# A minibinder on the strand edge of an MPN domain

The surface this binder covered was built around an exposed β-strand. To one side lay a hydrophobic patch and an arginine at the start of a helix, and to the other, a helix bearing a tryptophan. The target was an MPN domain-containing protein from Xanthobacteraceae, and our binder was 66 residues long.

Target: MARKGAGRNGNALSTDSFAVTDPPGLAEASAHYIGHRERLRERFRQAGADALPDYELLELVLFRAVPRADVKPLAKSLIDRFGSFAEVVAAAPGRLREVKGVGDAIVTELKLIGAAVERVTRGKVRERPVLSSWSAVLAHCRAAMAFAEQEQFRILFLDKRNQLILDEVQQRGTVDHTPVYPREVVKRALEVAASAIILVHNHPTTPFSITLDHAQYH

Starting binder: MRVLDEDAPITPSTMRALAAETGRLYEFEGGAVWRVEALRRDDDDDEGVILVLRKEDAPPIEEEEE

Computed backbone of the complex, before any changes:
Amino acid sequence: MARKGAGRNGNALSTDSFAVTDPPGLAEASAHYIGHRERLRERFRQAGADALPDYELLELVLFRAVPRADVKPLAKSLIDRFGSFAEVVAAAPGRLREVKGVGDAIVTELKLIGAAVERVTRGKVRERPVLSSWSAVLAHCRAAMAFAEQEQFRILFLDKRNQLILDEVQQRGTVDHTPVYPREVVKRALEVAASAIILVHNHPTTPFSITLDHAQYH
Amino acid sequence: MRVLDEDAPITPSTMRALAAETGRLYEFEGGAVWRVEALRRDDDDDEGVILVLRKEDAPPIEEEEE
């Protein structure tokens, strides 16, 4: 399958074919890729992520999808287009594919990282953060929507201590046309014993552009 | 009394209209009273809005002065 050949390191383990039939020139080309990649992996292990610029972190990700080429130019292109490692990971698949050299394998690797972040973030929400200030509310919304690809309508339910009981996405983009009615929201609030309801609507093109209008007036 | 039409869907337009009425109390069926607290963007046409409805007895979300 073409996808496996483009993005899968499955036959990076085909050292058997290397050992049996490879001409000397082919073996040397493979060694160049191995040496560079191993040195970058070693720097990451020794010095941690903070020691690497965003494009080098992205190289480490791209190694899995691009087994036999220098990925530094592609990594730099992605950072130039989207701004940062985080923004590349968050970018919509269609926008990622606009960059030359980005196909299904690369999109899959980037979205897997986004899924991992989402799963880790979901675990923290299970500890029920306390949203008792506007800065806490904004921080929660920014984290919850950091990787949203479409506009969202969300409802947060808080208890008397402003502890988050539930965070529900009600609508995603224009494909989800299911209306949300006030009576259903209040019914849900009573079911979970909420004392506060936070209704949040945002656009994906400005997920962190929600600002404190109230604070700006003062 | 009721500003939210319980039979009309919640939209960004409805949320903005309610956000302009910070402090107003709404009574829903069953006698529950909820107070509006709000945060919205003031500097563009973006539809981003955060609307809070809180039971009268619950502590409000605190504003942080900058």

Structures and changes in binding all came from computation, with nothing measured in the lab. At the outset, the binder's third strand, V49 to K55, paired with target S195 to H201, while its N-terminal loop lay across target V180 to R183. We'll compare each mutant with the parent, meaning the best design up to that point. Changes always refer to binder residues.

## The N-terminal loop and the strand pairing

From what the model said, L4->M likely enhanced binding. Both side chains rested on target P182, but in the mutant, binder E6 also hydrogen-bonded to the backbone of target R183, and binder I10 reached target L199. Perhaps the flexible methionine let the loop settle more closely. This became the parent.

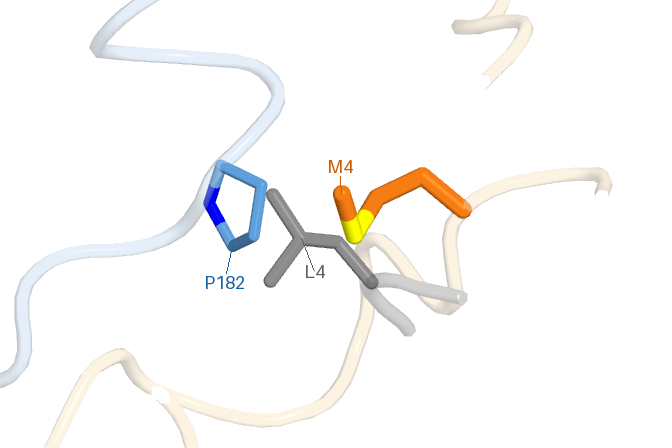
L4->M beside target P182, with the old side chain in gray, the new one in orange and target residues in blue. The close-ups each come from a single predicted structure, whose polar contacts are dashed; the discussion ignores those that don't recur across predictions.

The E6->Q, E62->D mutant was thought to be about as able to bind as the parent, which we kept. Glutamine preserved the hydrogen bonds with target R183, suggesting that they did not need a negative charge. In the tail, D62 lost a backbone bond to target S132 at no apparent cost.

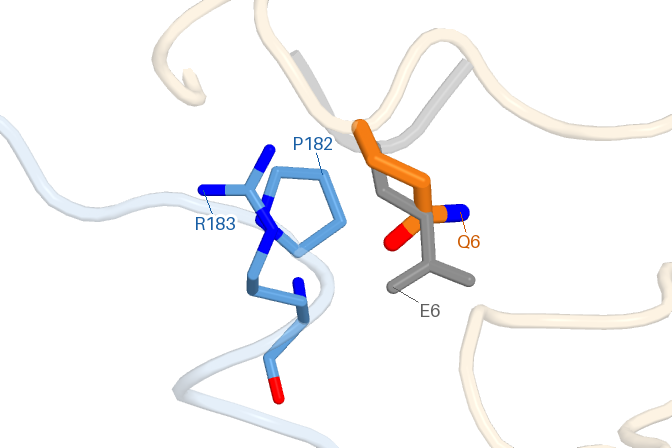
E6->Q with target P182 and R183.

For I10->M with V49->N, the prediction was a loss of affinity. M10 stayed against target F153 and L199 but let go of Y181. N49 kept the backbone bond to target H201, although asparagine generally suits a strand less well than valine. Either change could have been responsible.

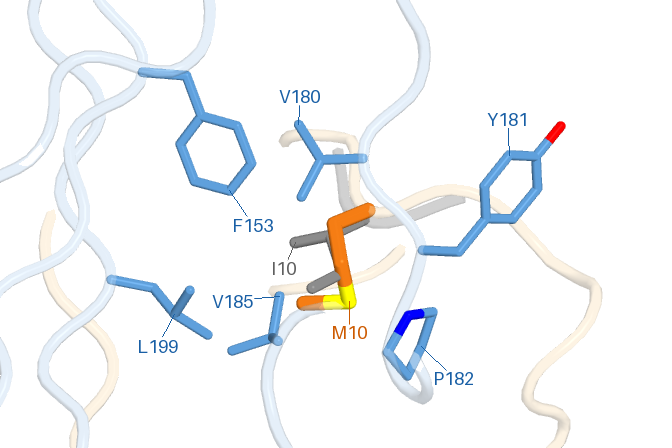
I10->M among target F153, V180, Y181, P182, V185 and L199.

Modeling suggested that, upon L39->F, L53->R and I61->V, the binder lost affinity. Its pose shifted, and R53 met target N162 and A196 in place of the backbone pairing with I197. F39 only grazed target W134, and V61 lost touch with S133. The disturbed pairing was a plausible cause, though the changes were not separated.

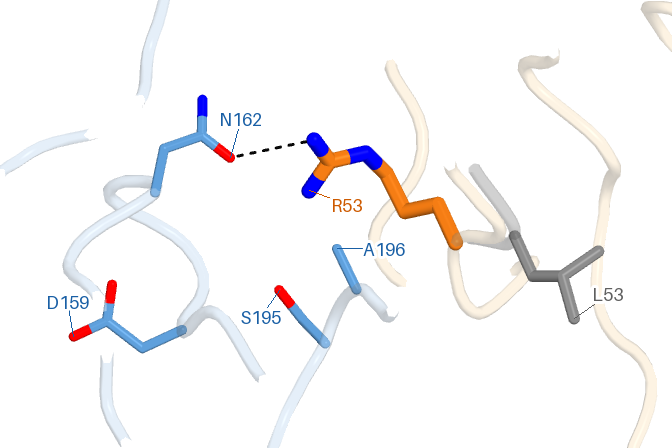
L53->R near target D159, N162, S195 and A196, with the old binder laid onto the new pose.

By the model's account, L51->W with E64->D likely diminished binding severely, and no reliable pose emerged. L51 had sat in the middle of the paired strand, both bonded to and packed against target L199, whereas E64 had no lasting contact. I suspect tryptophan was too bulky there.

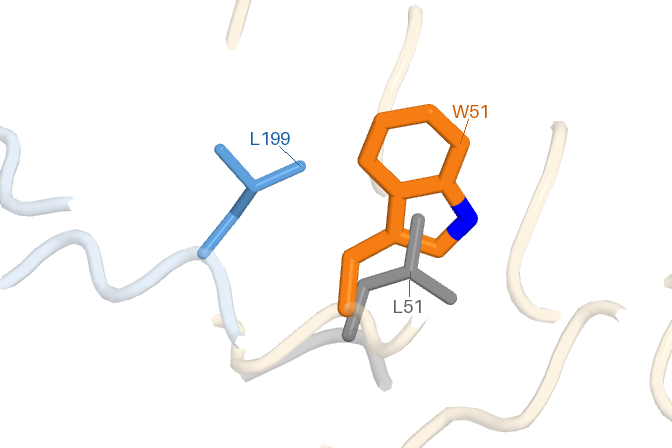
L51->W beside target L199.

The V49->I mutant was expected to bind about as well as the parent, and was not carried forward. Its backbone bond to target H201 survived, as we might expect when one β-branched, strand-friendly residue replaces another.

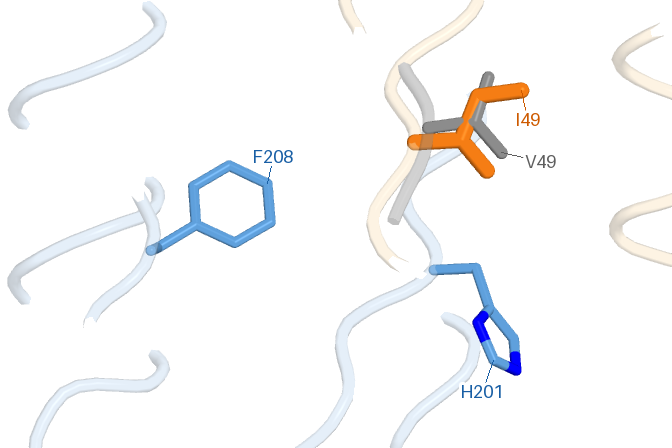
V49->I near target H201 and F208.

## Around R183 and the W134 face

For E6->R with L53->I, the predicted outcome was lower affinity. I53 still paired with target I197. R6, however, put a positive charge beside target R183 and lost the bond to its backbone, while binder D7's salt bridge to that arginine disappeared. Repulsion was a reasonable explanation, though the isoleucine may have contributed.

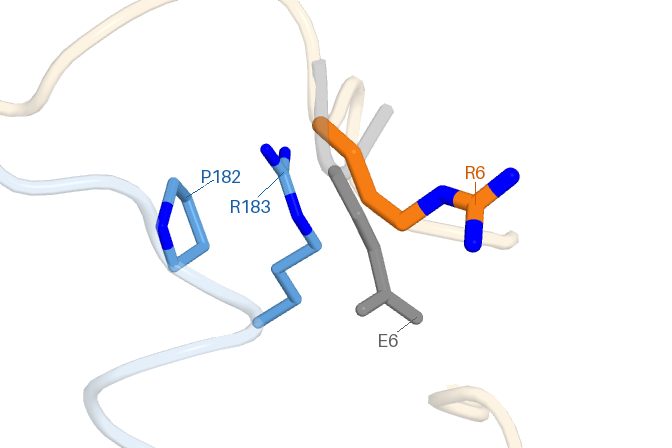
E6->R with target P182 and R183.

With I50->S and E62->A, modeling suggested that the binder lost affinity. I50 had nestled among target W134, V200, F208 and I210, whereas the small, polar serine merely brushed L199 and V200. Since A62 kept its backbone bond to target S132, lost hydrophobic packing seemed the likelier cause.

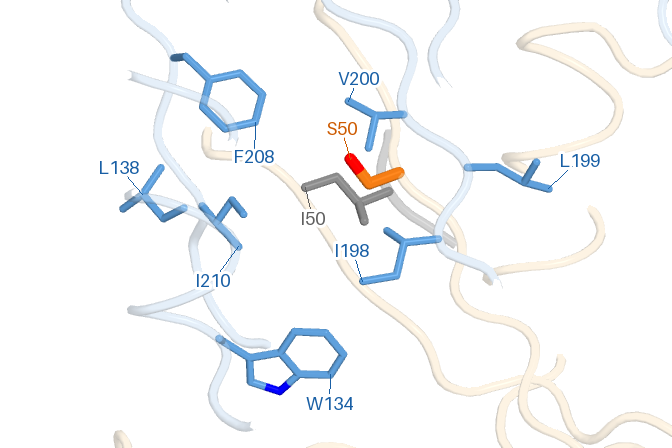
I50->S among target W134, L138, I198, L199, V200, F208 and I210.

According to the model, V52->T likely weakened binding. Valine had packed against target W134 and I198, and threonine hardly reached them. The two have nearly the same shape, so this lone change suggested that a hydroxyl was unwelcome on that greasy face.

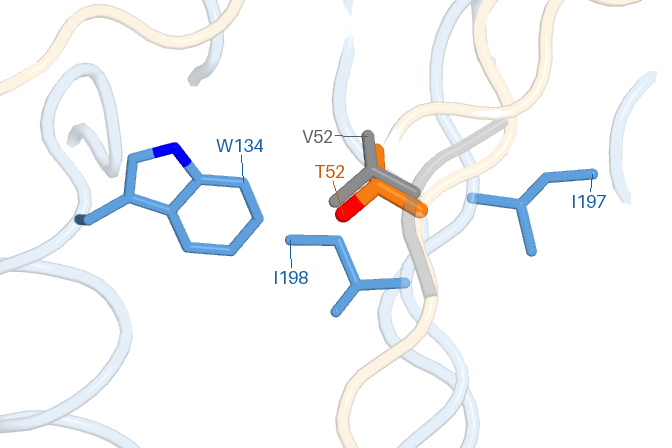
V52->T near target W134, I197 and I198.

## The patch beside F153

The I10->F, E47->G mutant was thought to be better able to bind. The phenyl ring kept contact with target F153, Y181, P182 and L199 and extended to V185, while the backbone stayed bonded to V180. Glycine gave up a backbone bond to target H201 but removed a negative charge near target E151. Fuller packing and reduced repulsion could each have helped, and both changes entered the parent.

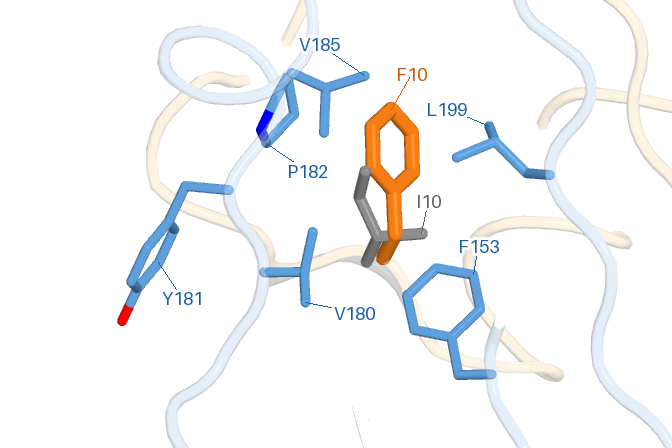
I10->F among target F153, V180, Y181, P182, V185 and L199.

For E6->W, F10->W and I50->V together, the prediction was a drop in affinity. W6 lost the hydrogen bonds with target R183. W10, despite its larger ring, no longer packed against target F153 or Y181. V50 touched target I210 but left W134 and F208. Any of these could have mattered.

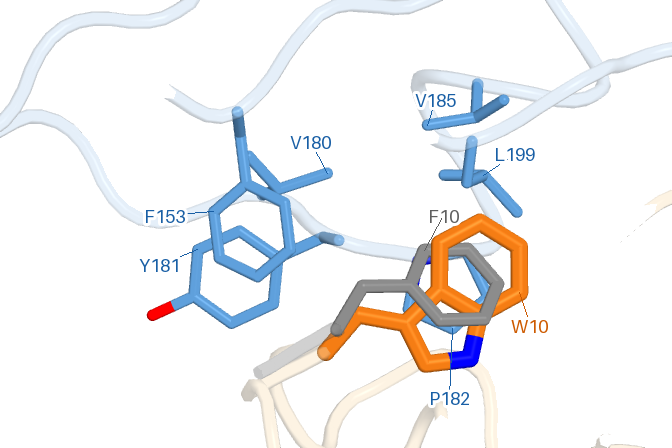
F10->W among target F153, V180, Y181, P182, V185 and L199.

## The binder's strands and flanking loops

Modeling suggested that, upon R40->L, R41->H and A58->L, the binder gained affinity. On its second strand, R40 had leaned on target W134, I210 and L212, and leucine now packed against L138 and A215, suitably nonpolar partners. Where R41 had only skimmed the target, H41 lay against target H214 and paired with its backbone. Binder D43 bonded to H214 too, while position 58 still made no steady contact. The gain plausibly came from engaging the target's C-terminal stretch, and all three changes were carried forward.

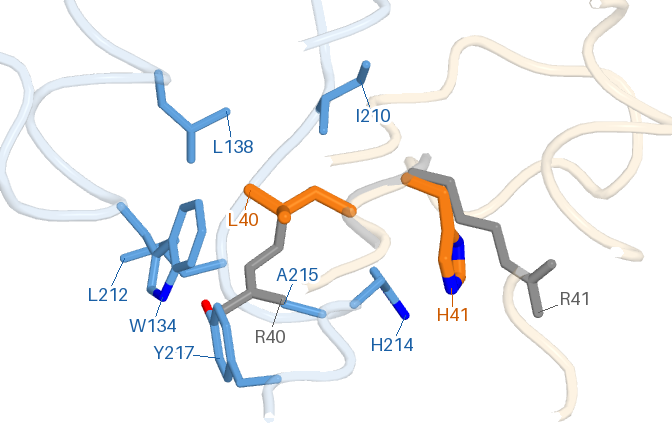
R40->L and R41->H with target W134, L138, I210, L212, H214, A215 and Y217.

From what the model said, I61->L likely had little effect on binding. Neither residue held on to the target from this tail position, and the parent stayed.

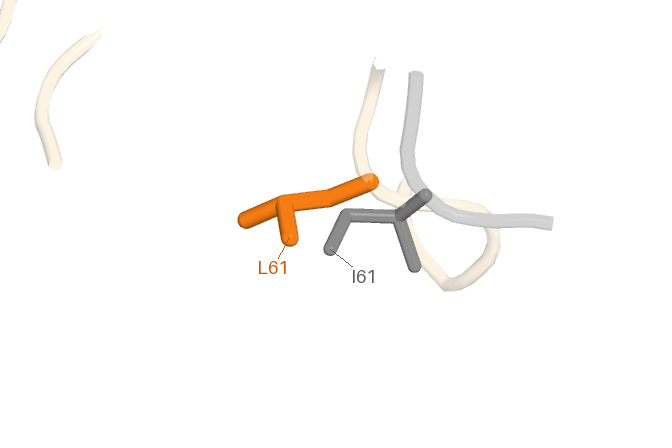
I61->L, with no target residue close enough to draw.

The F10->V mutant was predicted to be less able to bind. Valine kept the backbone bond to target V180 and still touched F153 and P182, but fell short of Y181, V185 and L199. This change came alone, so it gave direct support for phenylalanine, presumably because the ring filled the patch.

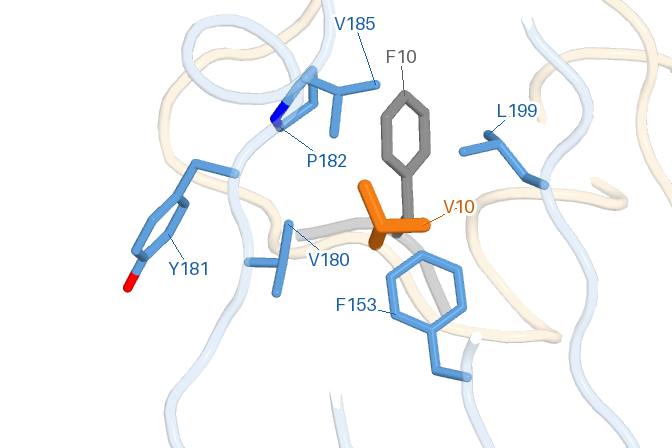
F10->V among target F153, V180, Y181, P182, V185 and L199.

For F10->L, W34->R and D46->Q, the predicted outcome was a large loss of affinity, without a trustworthy pose. In the parent, F10 had filled its patch, W34 had covered target V186, A189 and S195 to I197, and D46 had only grazed H203. Shrinking one aromatic anchor while replacing another with a charge may have been too much.

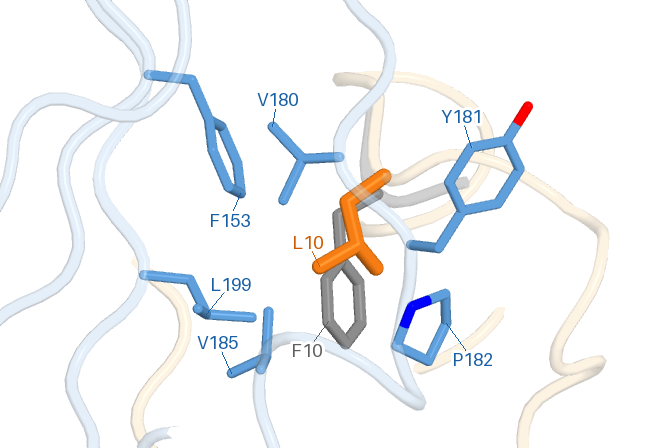
F10->L among target F153, V180, Y181, P182, V185 and L199.

Upon L39->V and E63->V, modeling suggested that the binder lost affinity. Position 39 no longer paired with the backbone of target Q216, and binder D43 parted from target H214. Position 63 had no stable contact either way, which pointed tentatively to a loosened hold on the target's C-terminal stretch.

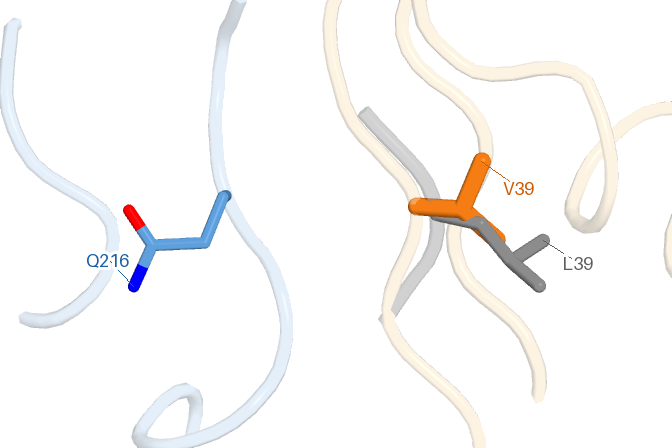
L39->V beside target Q216.

The model indicated that D7->L with L53->V likely diminished binding greatly. L7 rested on target P182 but could not replace the salt bridge to R183, and binder E6 lost contacts with that arginine as well. V53 stayed paired with target I197. The lost charge pair was an attractive explanation, but every mutant that replaced L53 had fared worse, so valine remained a suspect.

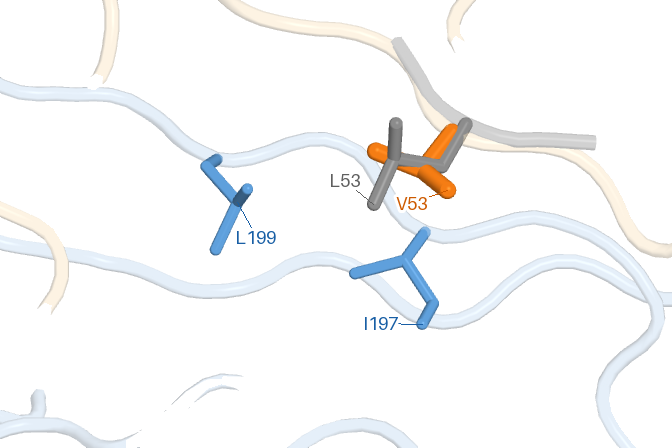
L53->V with target I197 and L199.

## The whole interface

The best design carried L4->M, I10->F, R40->L, R41->H, E47->G and A58->L. It was predicted to bind far better than the starting binder, with a confidently modeled interface.

Final binder: MRVMDEDAPFTPSTMRALAAETGRLYEFEGGAVWRVEALLHDDDDDGGVILVLRKEDLPPIEEEEE

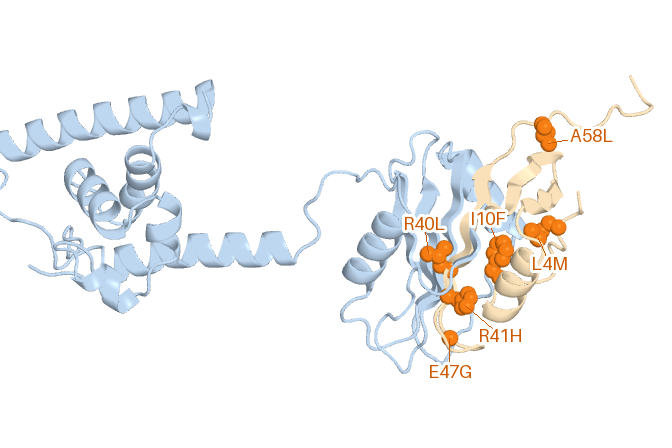
The final complex, with the target in pale blue, the binder in pale orange and side chains that differ from the start as orange spheres.

So what does this target want? The predictions favored a binder strand paired with target S195 to H201, with nonpolar I50 and V52 facing target V200, I198 and W134, and leucines retained at 51 and 53. Beside it, they favored phenylalanine at 10 in the F153 patch, methionine at 4 on P182, and tryptophan at 34 near V186. Target R183 was best served by aspartate at 7 and glutamate or glutamine at 6. Binder L39, L40 and H41 added a hold along target H214 to Q216, while the binder's tail appeared to matter little.

The predictions argued against polar residues at 50 or 52 and a small side chain at 10. With less certainty, because these changes came in groups, they also disfavored bulk at 51, arginine at 6, 34 or 53, and giving up the acid that faces R183.